The target was an RCK N-terminal domain-containing protein from Marinomonas, possibly a single domain of it: MVIQLIHFFRQLFRRKAVPKKVIFIGIDYLCFSLSKSLLDNNKYAEQPIEIIAFIDDEPWNNRTQVHGVTVFSPSEISALVLKHKIDLIIQIHGESISIAENIWVGILKTKASLVTLEQTQDLATIQNLVYQACANSNNTKSSN

The starting design was a 79-residue minibinder: MTVAEQLERLLDDEDDLPAEDIIEAIRAYLASAARNPRAPEPVVREARDYLARLEAGEPVDQLEARGVLFRAYLVEINQ

Computed backbone of the complex, before any changes:
């Protein structure tokens, strides 16, 4: 069928969207698993993800690497969002890291979207929620 | 197989981890940490305390176990 052939060639030559820039709040096992799954899926996904930073409050993790991405302290989040024009901040509820209220206020004033995921959800579900949040970030952060 | 490789194998395994594999990996981590003056004491203490709980027969909580293994793994790969 000509339509199916056209669809096949579109799949073959499909140009990927510009990566959404993401910060992870936390570096526990769930954050590690989700981030690995997102990065592994980039070659197939219509919406690739670029992880700009992980956030952790333990001194021994500061400036270490997770998936080749640097770990920063919570006080640096707002500056990173501005500097890199972060699209999405990902947090998994039940994460061991504690973020002060004034830092949260600063985050919520940025253009970055925030998605809060639950540690009881399966990996496929939380991955899909991230992609939904990426799509919504274009719509909800627009201002006139 | 290095301690980091052993930990990574367990963390990549999507199936429930047997207690014996977790115990073996934590013991390997603690031996490595004993030779590493930069090993963070809170990570070492967590691993040691969790090992004692497992050796006493406490059932494995998979999320907790993976958390302990991952924190040890992160130290091992960033030395």
């Amino acid at each position: 069928m000509v339509i199916q052939l056209i669809h096949f060639f579109r799949q073959l030559f499909r140009r990927k969207a510009v990566p959404k820039k993401v910060i992870f709040i936390g570096i526990d096992y769930l954050c590690f698993s989700l981030s690995k799954s997102l990065l592994d899926n980039n070659k197939y996904a219509e919406q690739p993800i670029e992880i700009i930073a992980f956030i952790d409050d333990e001194p021994w993790n500061n400036r270490t690497q997770v998936h080749g991405v640097t770990v920063f302290s919570p006080s640096e989040i707002s500056a990173l969002v501005l500097k890199h024009k972060i699209d999405l901040i990902i947090q998994i509820h039940g994460e061991s890291i504690s973020i002060a209220e004034n830092i949260w206020v600063g985050i919520l004033k940025t253009k970055a979207s925030l998605v809060t995921l639950e540690q009881t959800q399966d990996l496929a579900t939380i991955q899909n929620l991230v992609y939904q949040a990426c799509a919504n970030s274009n719509n909800t952060k627009s201002s006139n | 197989m290095t301690v980091a490789e052993q930990l990574e194998r367990l963390l990549d395994d999507e199936d429930d981890l047997p207690a014996e594999d977790i115990i073996e990996a934590i013991r390997a981590y603690l031996a490595s940490a004993a030779r590493n003056p930069r090993a963070p004491e809170p990570v070492v203490r967590e691993a040691r305390d969790y090992l004692a709980r497992l050796e006493a027969g406490e059932p494995v909580d998979q999320l907790e176990a993976r958390g302990v293994l991952f924190r040890a793994y992160l130290v091992e790969i960033n030395q």

In the starting complex, binder helix 4 lay across the target's Ile27, Asp28, Tyr29, Leu30 and Phe32, reaching Gln119 at one end and the strand residues Thr64 and Gln65 at the other. Binder Leu11, in helix 1, also contacted target Tyr29, while binder Pro40, Pro42 and Val43 gathered around target Trp60.

All structures and changes in binding described here were computed, not measured. Each step mutated the parent sequence, meaning the best design up to that point.

## Step 1: positions 42, 73 and 74

What p.Pro42Tyr, p.Tyr73Phe and p.Leu74Ile produced was far weaker predicted binding. Binder Pro42, in helix 3, had rested on target Trp60, and Leu74 on target Ile27, while Tyr73 had no stable partner. The variant could not be placed reliably on the target, so no contacts explained the loss.

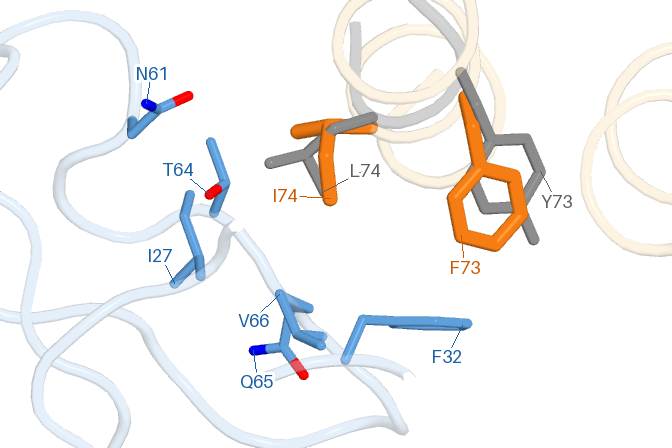
p.Leu74Ile and p.Tyr73Phe near target Ile27, Phe32 and Val66, with old side chains gray, new ones orange and target residues blue. These views use one predicted model apiece and draw its polar contacts as dashes; the description keeps to bonds found in a majority of the models.

## Step 2: positions 27 and 31

The p.Arg27Glu, p.Ala31Arg variant seemed, by prediction, to bind about as strongly as the parent sequence. Neither helix 2 position engaged the target before or after, which probably made the charge changes tolerable. They were not retained.

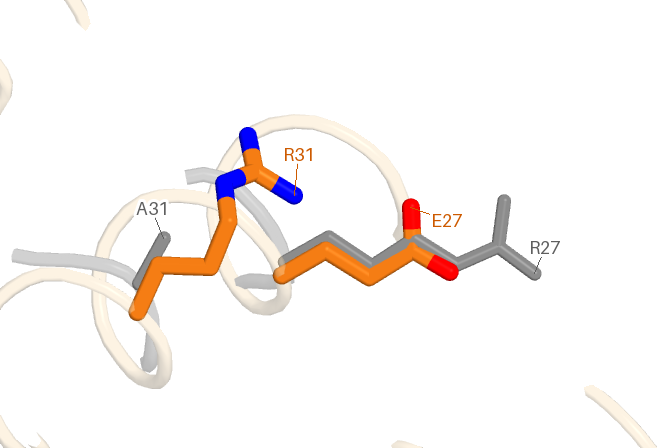
p.Arg27Glu and p.Ala31Arg, with no target residue near enough to draw.

## Step 3: positions 63 and 70

For p.Leu63Tyr with p.Phe70Asp, the computed call was greatly weakened binding. Binder Leu63 had touched target Leu30 and Gln119, and Phe70 had covered target Ile27, Asp28, Tyr29 and Phe32. No dependable pose remained. A carboxylate plausibly suited neither the aromatic rings nor the like charge of Asp28, although Tyr63 may also have contributed.

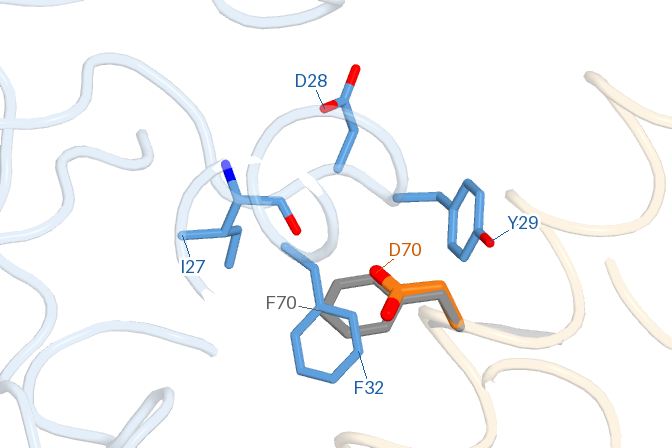
p.Phe70Asp, overlaid on the parent's pose, beside target Ile27, Asp28, Tyr29 and Phe32.

## Step 4: positions 42 and 73

Given p.Pro42His and p.Tyr73His, the binder was expected to bind far less strongly. Its position on the target became uncertain. Of the two original residues, only Pro42 had a steady contact, so disturbed packing of its ring on target Trp60 was one possible cause.

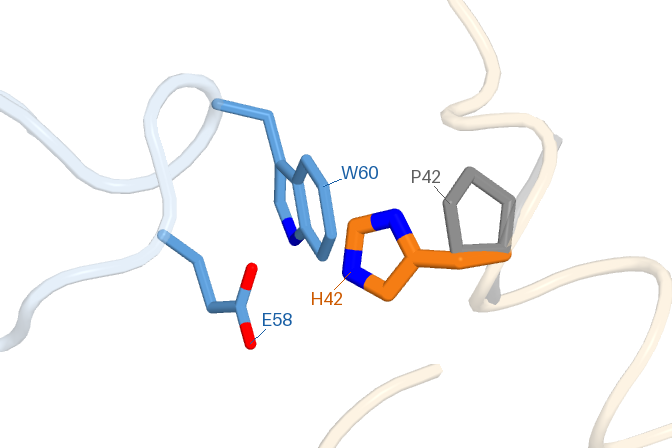
p.Pro42His, superimposed on the parent's pose, near target Glu58 and Trp60.

## Step 5: positions 63 and 74

The modelled consequence of p.Leu63Arg and p.Leu74Tyr was strengthened binding. Arg63 traded leucine's packing for a hydrogen bond to target Gln119. Tyr74 kept the contact with target Ile27, extended it to Thr64 and Val66, and hydrogen-bonded to Thr64. Elsewhere, binder Ile77 met target Phe32, while Arg66 left target Tyr29.

Both longer side chains apparently reached polar partners that leucine could not bond with, though their contributions were not separated. This variant became the parent sequence.

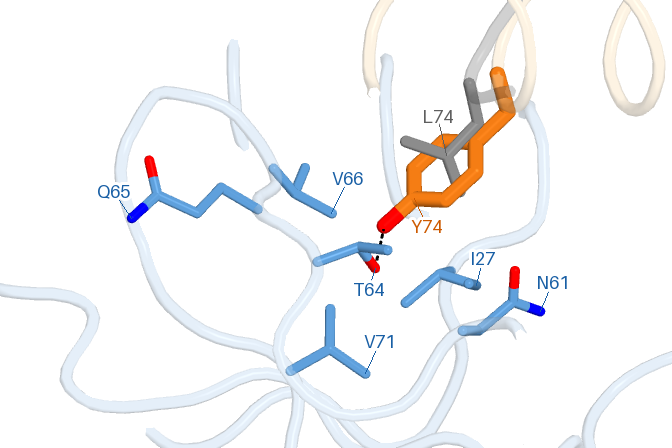
p.Leu74Tyr among target Ile27, Thr64, Gln65 and Val66.

## Step 6: positions 42 and 74

The predicted verdict on p.Pro42Arg with p.Tyr74Arg was worsened binding. Arg42 still touched target Trp60 and added a salt bridge to Glu58. Arg74 hydrogen-bonded to target Thr64 and the Gln65 backbone, but gave up tyrosine's packing on Ile27, Thr64 and Val66. Binder Ile77 also left target Phe32. The new polar contacts, including a salt bridge from binder Arg71 to target Asp28, apparently did not repay the lost packing.

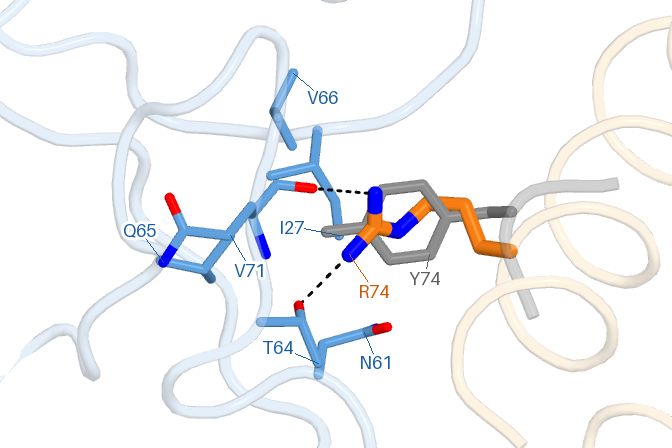
p.Tyr74Arg beside target Ile27, Thr64, Gln65 and Val66.

## Step 7: positions 63, 73 and 74

What p.Arg63Ile, p.Tyr73Leu and p.Tyr74Phe yielded was much weaker computed binding. They removed the groups that had hydrogen-bonded to target Gln119 and Thr64, along with the Tyr73 ring, which by now lay against target Phe32. With no trustworthy pose, these losses could not be weighed separately.

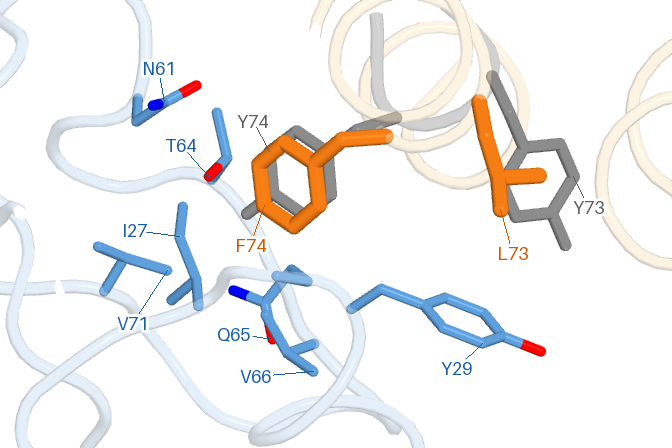
p.Tyr74Phe and p.Tyr73Leu near target Ile27, Tyr29, Thr64 and Val66.

## Step 8: positions 70 and 74

The p.Phe70Trp, p.Tyr74Phe variant appeared in the models to bind far less strongly than the parent sequence. Trp70 kept the contacts with target Asp28, Tyr29 and Phe32 and added a hydrogen bond to the Ile27 backbone. Phe74, lacking a hydroxyl, lost target Thr64 and lay against Ile27, Asn61 and Val66, while binder Ile77 lost target Phe32. Extra bulk at 70, the missing hydroxyl, or both could have been responsible.

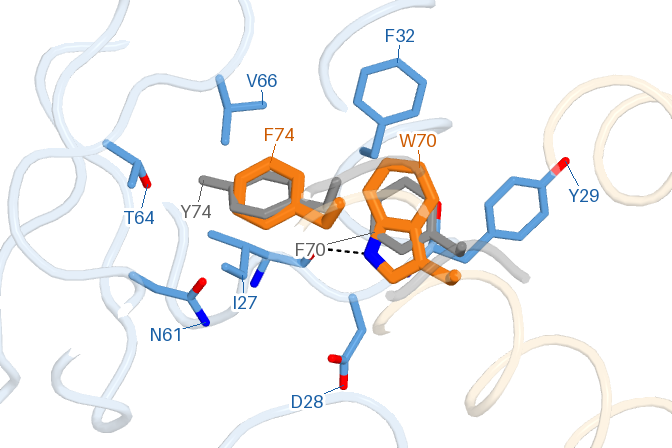
p.Tyr74Phe and p.Phe70Trp with target Ile27, Tyr29, Phe32 and Val66.

## Step 9: positions 11, 63 and 70

For p.Leu11Phe, p.Arg63Glu and p.Phe70Ile, the predicted call was sharply weakened binding. No credible complex emerged. Binder Leu11 and Phe70 had both packed on target Tyr29, so that ring's surroundings changed twice, while the charge facing target Gln119 was reversed. The result could not be laid on isoleucine or either companion alone.

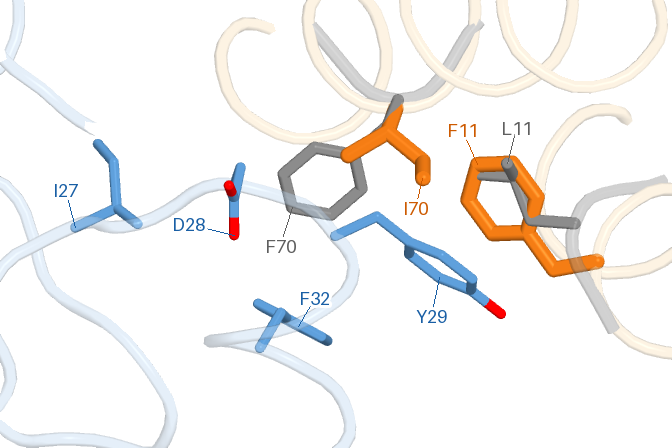
p.Phe70Ile and p.Leu11Phe, placed on the parent's pose, around target Tyr29 and Phe32.

## Step 10: positions 70, 77 and 78

With p.Phe70Tyr, p.Ile77Glu and p.Asn78Thr, the binder was expected to bind much less strongly. Tyr70 preserved phenylalanine's packing and hydrogen-bonded to the target's Ile27 backbone. Glu77 abandoned target Phe32, and Thr78 still touched target Thr64 but lacked asparagine's bond to the Gln65 backbone. These losses, or the larger residue at 70, may have outweighed contacts gained by binder Arg63, Arg66 and Arg71.

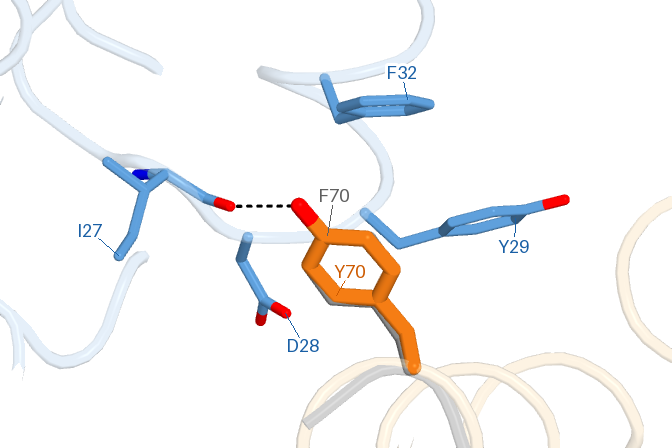
p.Phe70Tyr against target Ile27, Asp28, Tyr29 and Phe32.

## Step 11: positions 23 and 70

The computed consequence of p.Ile23Lys and p.Phe70Val was stronger binding. Position 23, in helix 2, stayed clear of the target. Val70 touched the same target residues as phenylalanine had, Asp28, Tyr29 and Phe32, but the pose shifted. Binder Leu11 reached target Phe32, Arg63 bonded to the target's Gln119 backbone, and Arg66 regained its hydrogen bond to target Tyr29.

Binder Ile77 left target Phe32, and Tyr74 exchanged target Thr64 for Phe32 and a hydrogen bond to the Ile27 backbone. The compact valine may have let the helix settle differently, although an indirect effect of Lys23 was not excluded. Both mutations were carried forward.

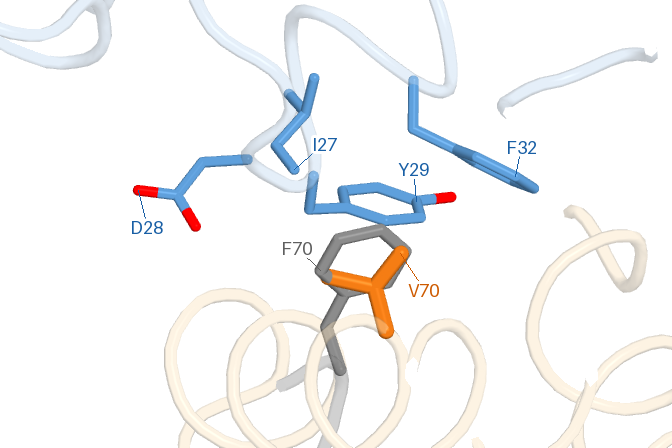
p.Phe70Val beside target Ile27, Asp28, Tyr29 and Phe32.

## Step 12: positions 45 and 55

The modelled verdict on p.Arg45Glu with p.Glu55Arg was essentially steady binding. These opposite charge reversals in helix 3 involved no lasting target contact. Binder Arg63 swapped its bond to the target's Gln119 backbone for a salt bridge with Glu95, without evident benefit, and the parent sequence stood.

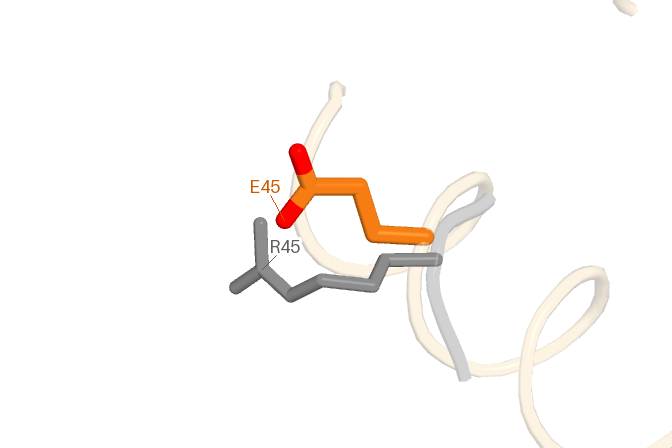
p.Arg45Glu, with no target residue within drawing range.

## Step 13: positions 11 and 77

What p.Leu11Asp and p.Ile77Val brought was far weaker predicted binding. Binder Leu11 had packed on target Tyr29 and Phe32, with a backbone hydrogen bond to Tyr29, whereas Ile77 only grazed target Gln65. The variant had no reliable pose, and placing a charge against two aromatic rings was the likelier cause.

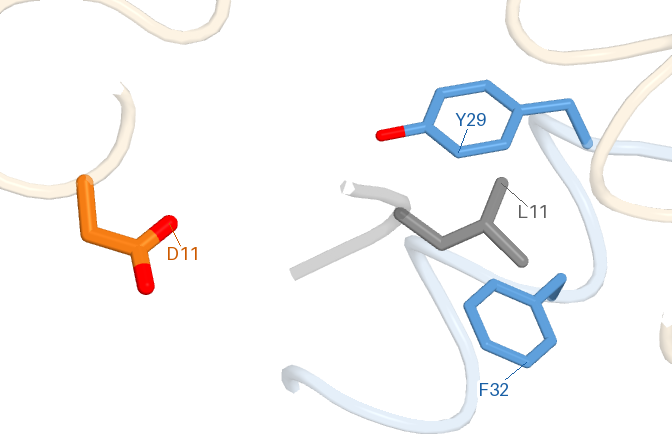
p.Leu11Asp, overlaid on the parent's pose, next to target Tyr29 and Phe32.

## Step 14: positions 12, 71 and 73

The p.Asp12Leu, p.Arg71Met, p.Tyr73His variant seemed, by computation, to bind far less strongly than the parent sequence. Binder Asp12 had only brushed target Phe32 and Lys36, but Arg71 had formed a salt bridge with target Asp28, and Tyr73 had packed on Phe32. Neutral methionine could not replace that ion pair, and histidine offered a smaller, more polar ring. Either might explain why no convincing pose was found.

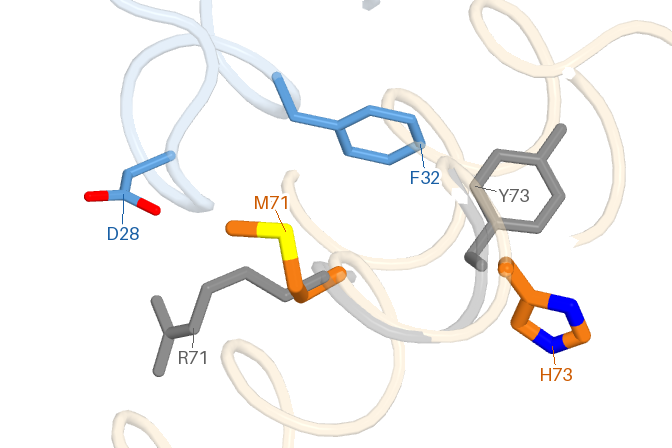
p.Arg71Met and p.Tyr73His, superimposed on the parent's pose, near target Asp28 and Phe32.

## Step 15: positions 29, 45 and 77

For the binder mutations p.Tyr29Phe, p.Arg45Glu and p.Ile77Val, the predicted call was improved binding. Positions 29 and 45, in helices 2 and 3, made no steady target contact in either form, and Val77 lost isoleucine's faint touch on target Gln65. The contacts did not explain the gain. All three mutations entered the parent sequence.

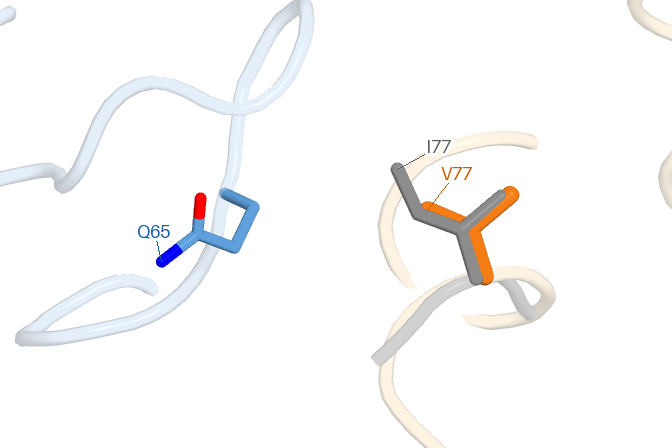
p.Ile77Val near target Gln65.

## Step 16: positions 70 and 74

Given p.Val70Phe and p.Tyr74Arg, the binder was expected to bind far less strongly. Phe70 touched the same target residues as valine. Arg74 kept some packing on target Ile27 and bonded to Thr64 and the Gln65 backbone, but lost Phe32, Val66 and the Ile27 backbone bond. Binder Leu11 and Tyr73 both left target Phe32, and Asn78 lost its bond to target Gln65. The mutations seemed to undo the close packing around Phe32.

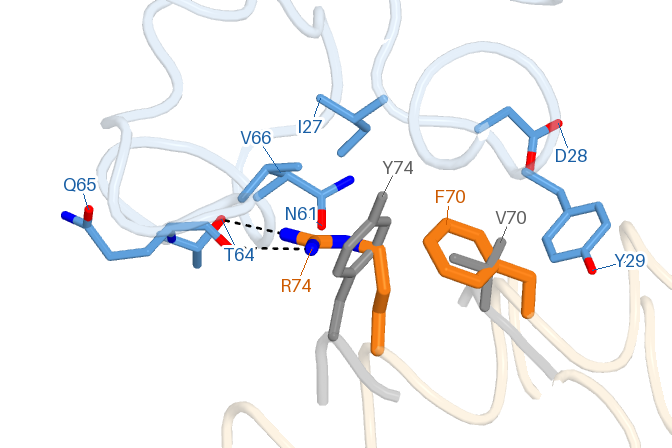
p.Tyr74Arg and p.Val70Phe among target Ile27, Tyr29, Thr64 and Gln65.

## The resulting design

The best design came from step 15 and carried p.Ile23Lys, p.Tyr29Phe, p.Arg45Glu, p.Leu63Arg, p.Phe70Val, p.Leu74Tyr and p.Ile77Val. It was predicted to bind far better than the start, with a confidently modelled interface.

Its sequence was: MTVAEQLERLLDDEDDLPAEDIKEAIRAFLASAARNPRAPEPVVEEARDYLARLEAGEPVDQREARGVLVRAYYVEVNQ

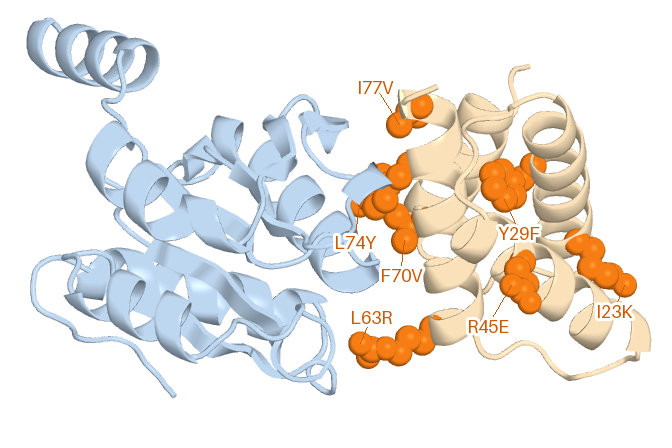
The whole final complex, with the target pale blue, the binder pale orange and side chains differing from the start as orange spheres.

## What the target wanted

The predictions favored close packing around the target's Tyr29 and Phe32, supplied by binder Leu11, a compact Val70 and an aromatic Tyr73. At binder position 74 they favored tyrosine, whose ring covered target Ile27, Phe32 and Val66 while the residue hydrogen-bonded to the Ile27 backbone.

Polar contacts bordered this core. Binder Arg63 paired with target Glu95 and Gln119, Arg66 with Tyr29, Arg71 with Asp28, and Asn78 with the Gln65 backbone. Binder Pro40, Pro42 and Val43 provided a separate nonpolar seat for target Trp60.

The predictions disfavored variants with aspartate at 11 or 70, larger rings at 70, arginine or phenylalanine at 74, or replacements for Pro42, Arg63, Arg71 or Tyr73. Because mutations always came in combination, each preference remained an inference. Across the series, an added hydrogen bond or salt bridge often failed to improve predicted binding when nonpolar packing was lost with it.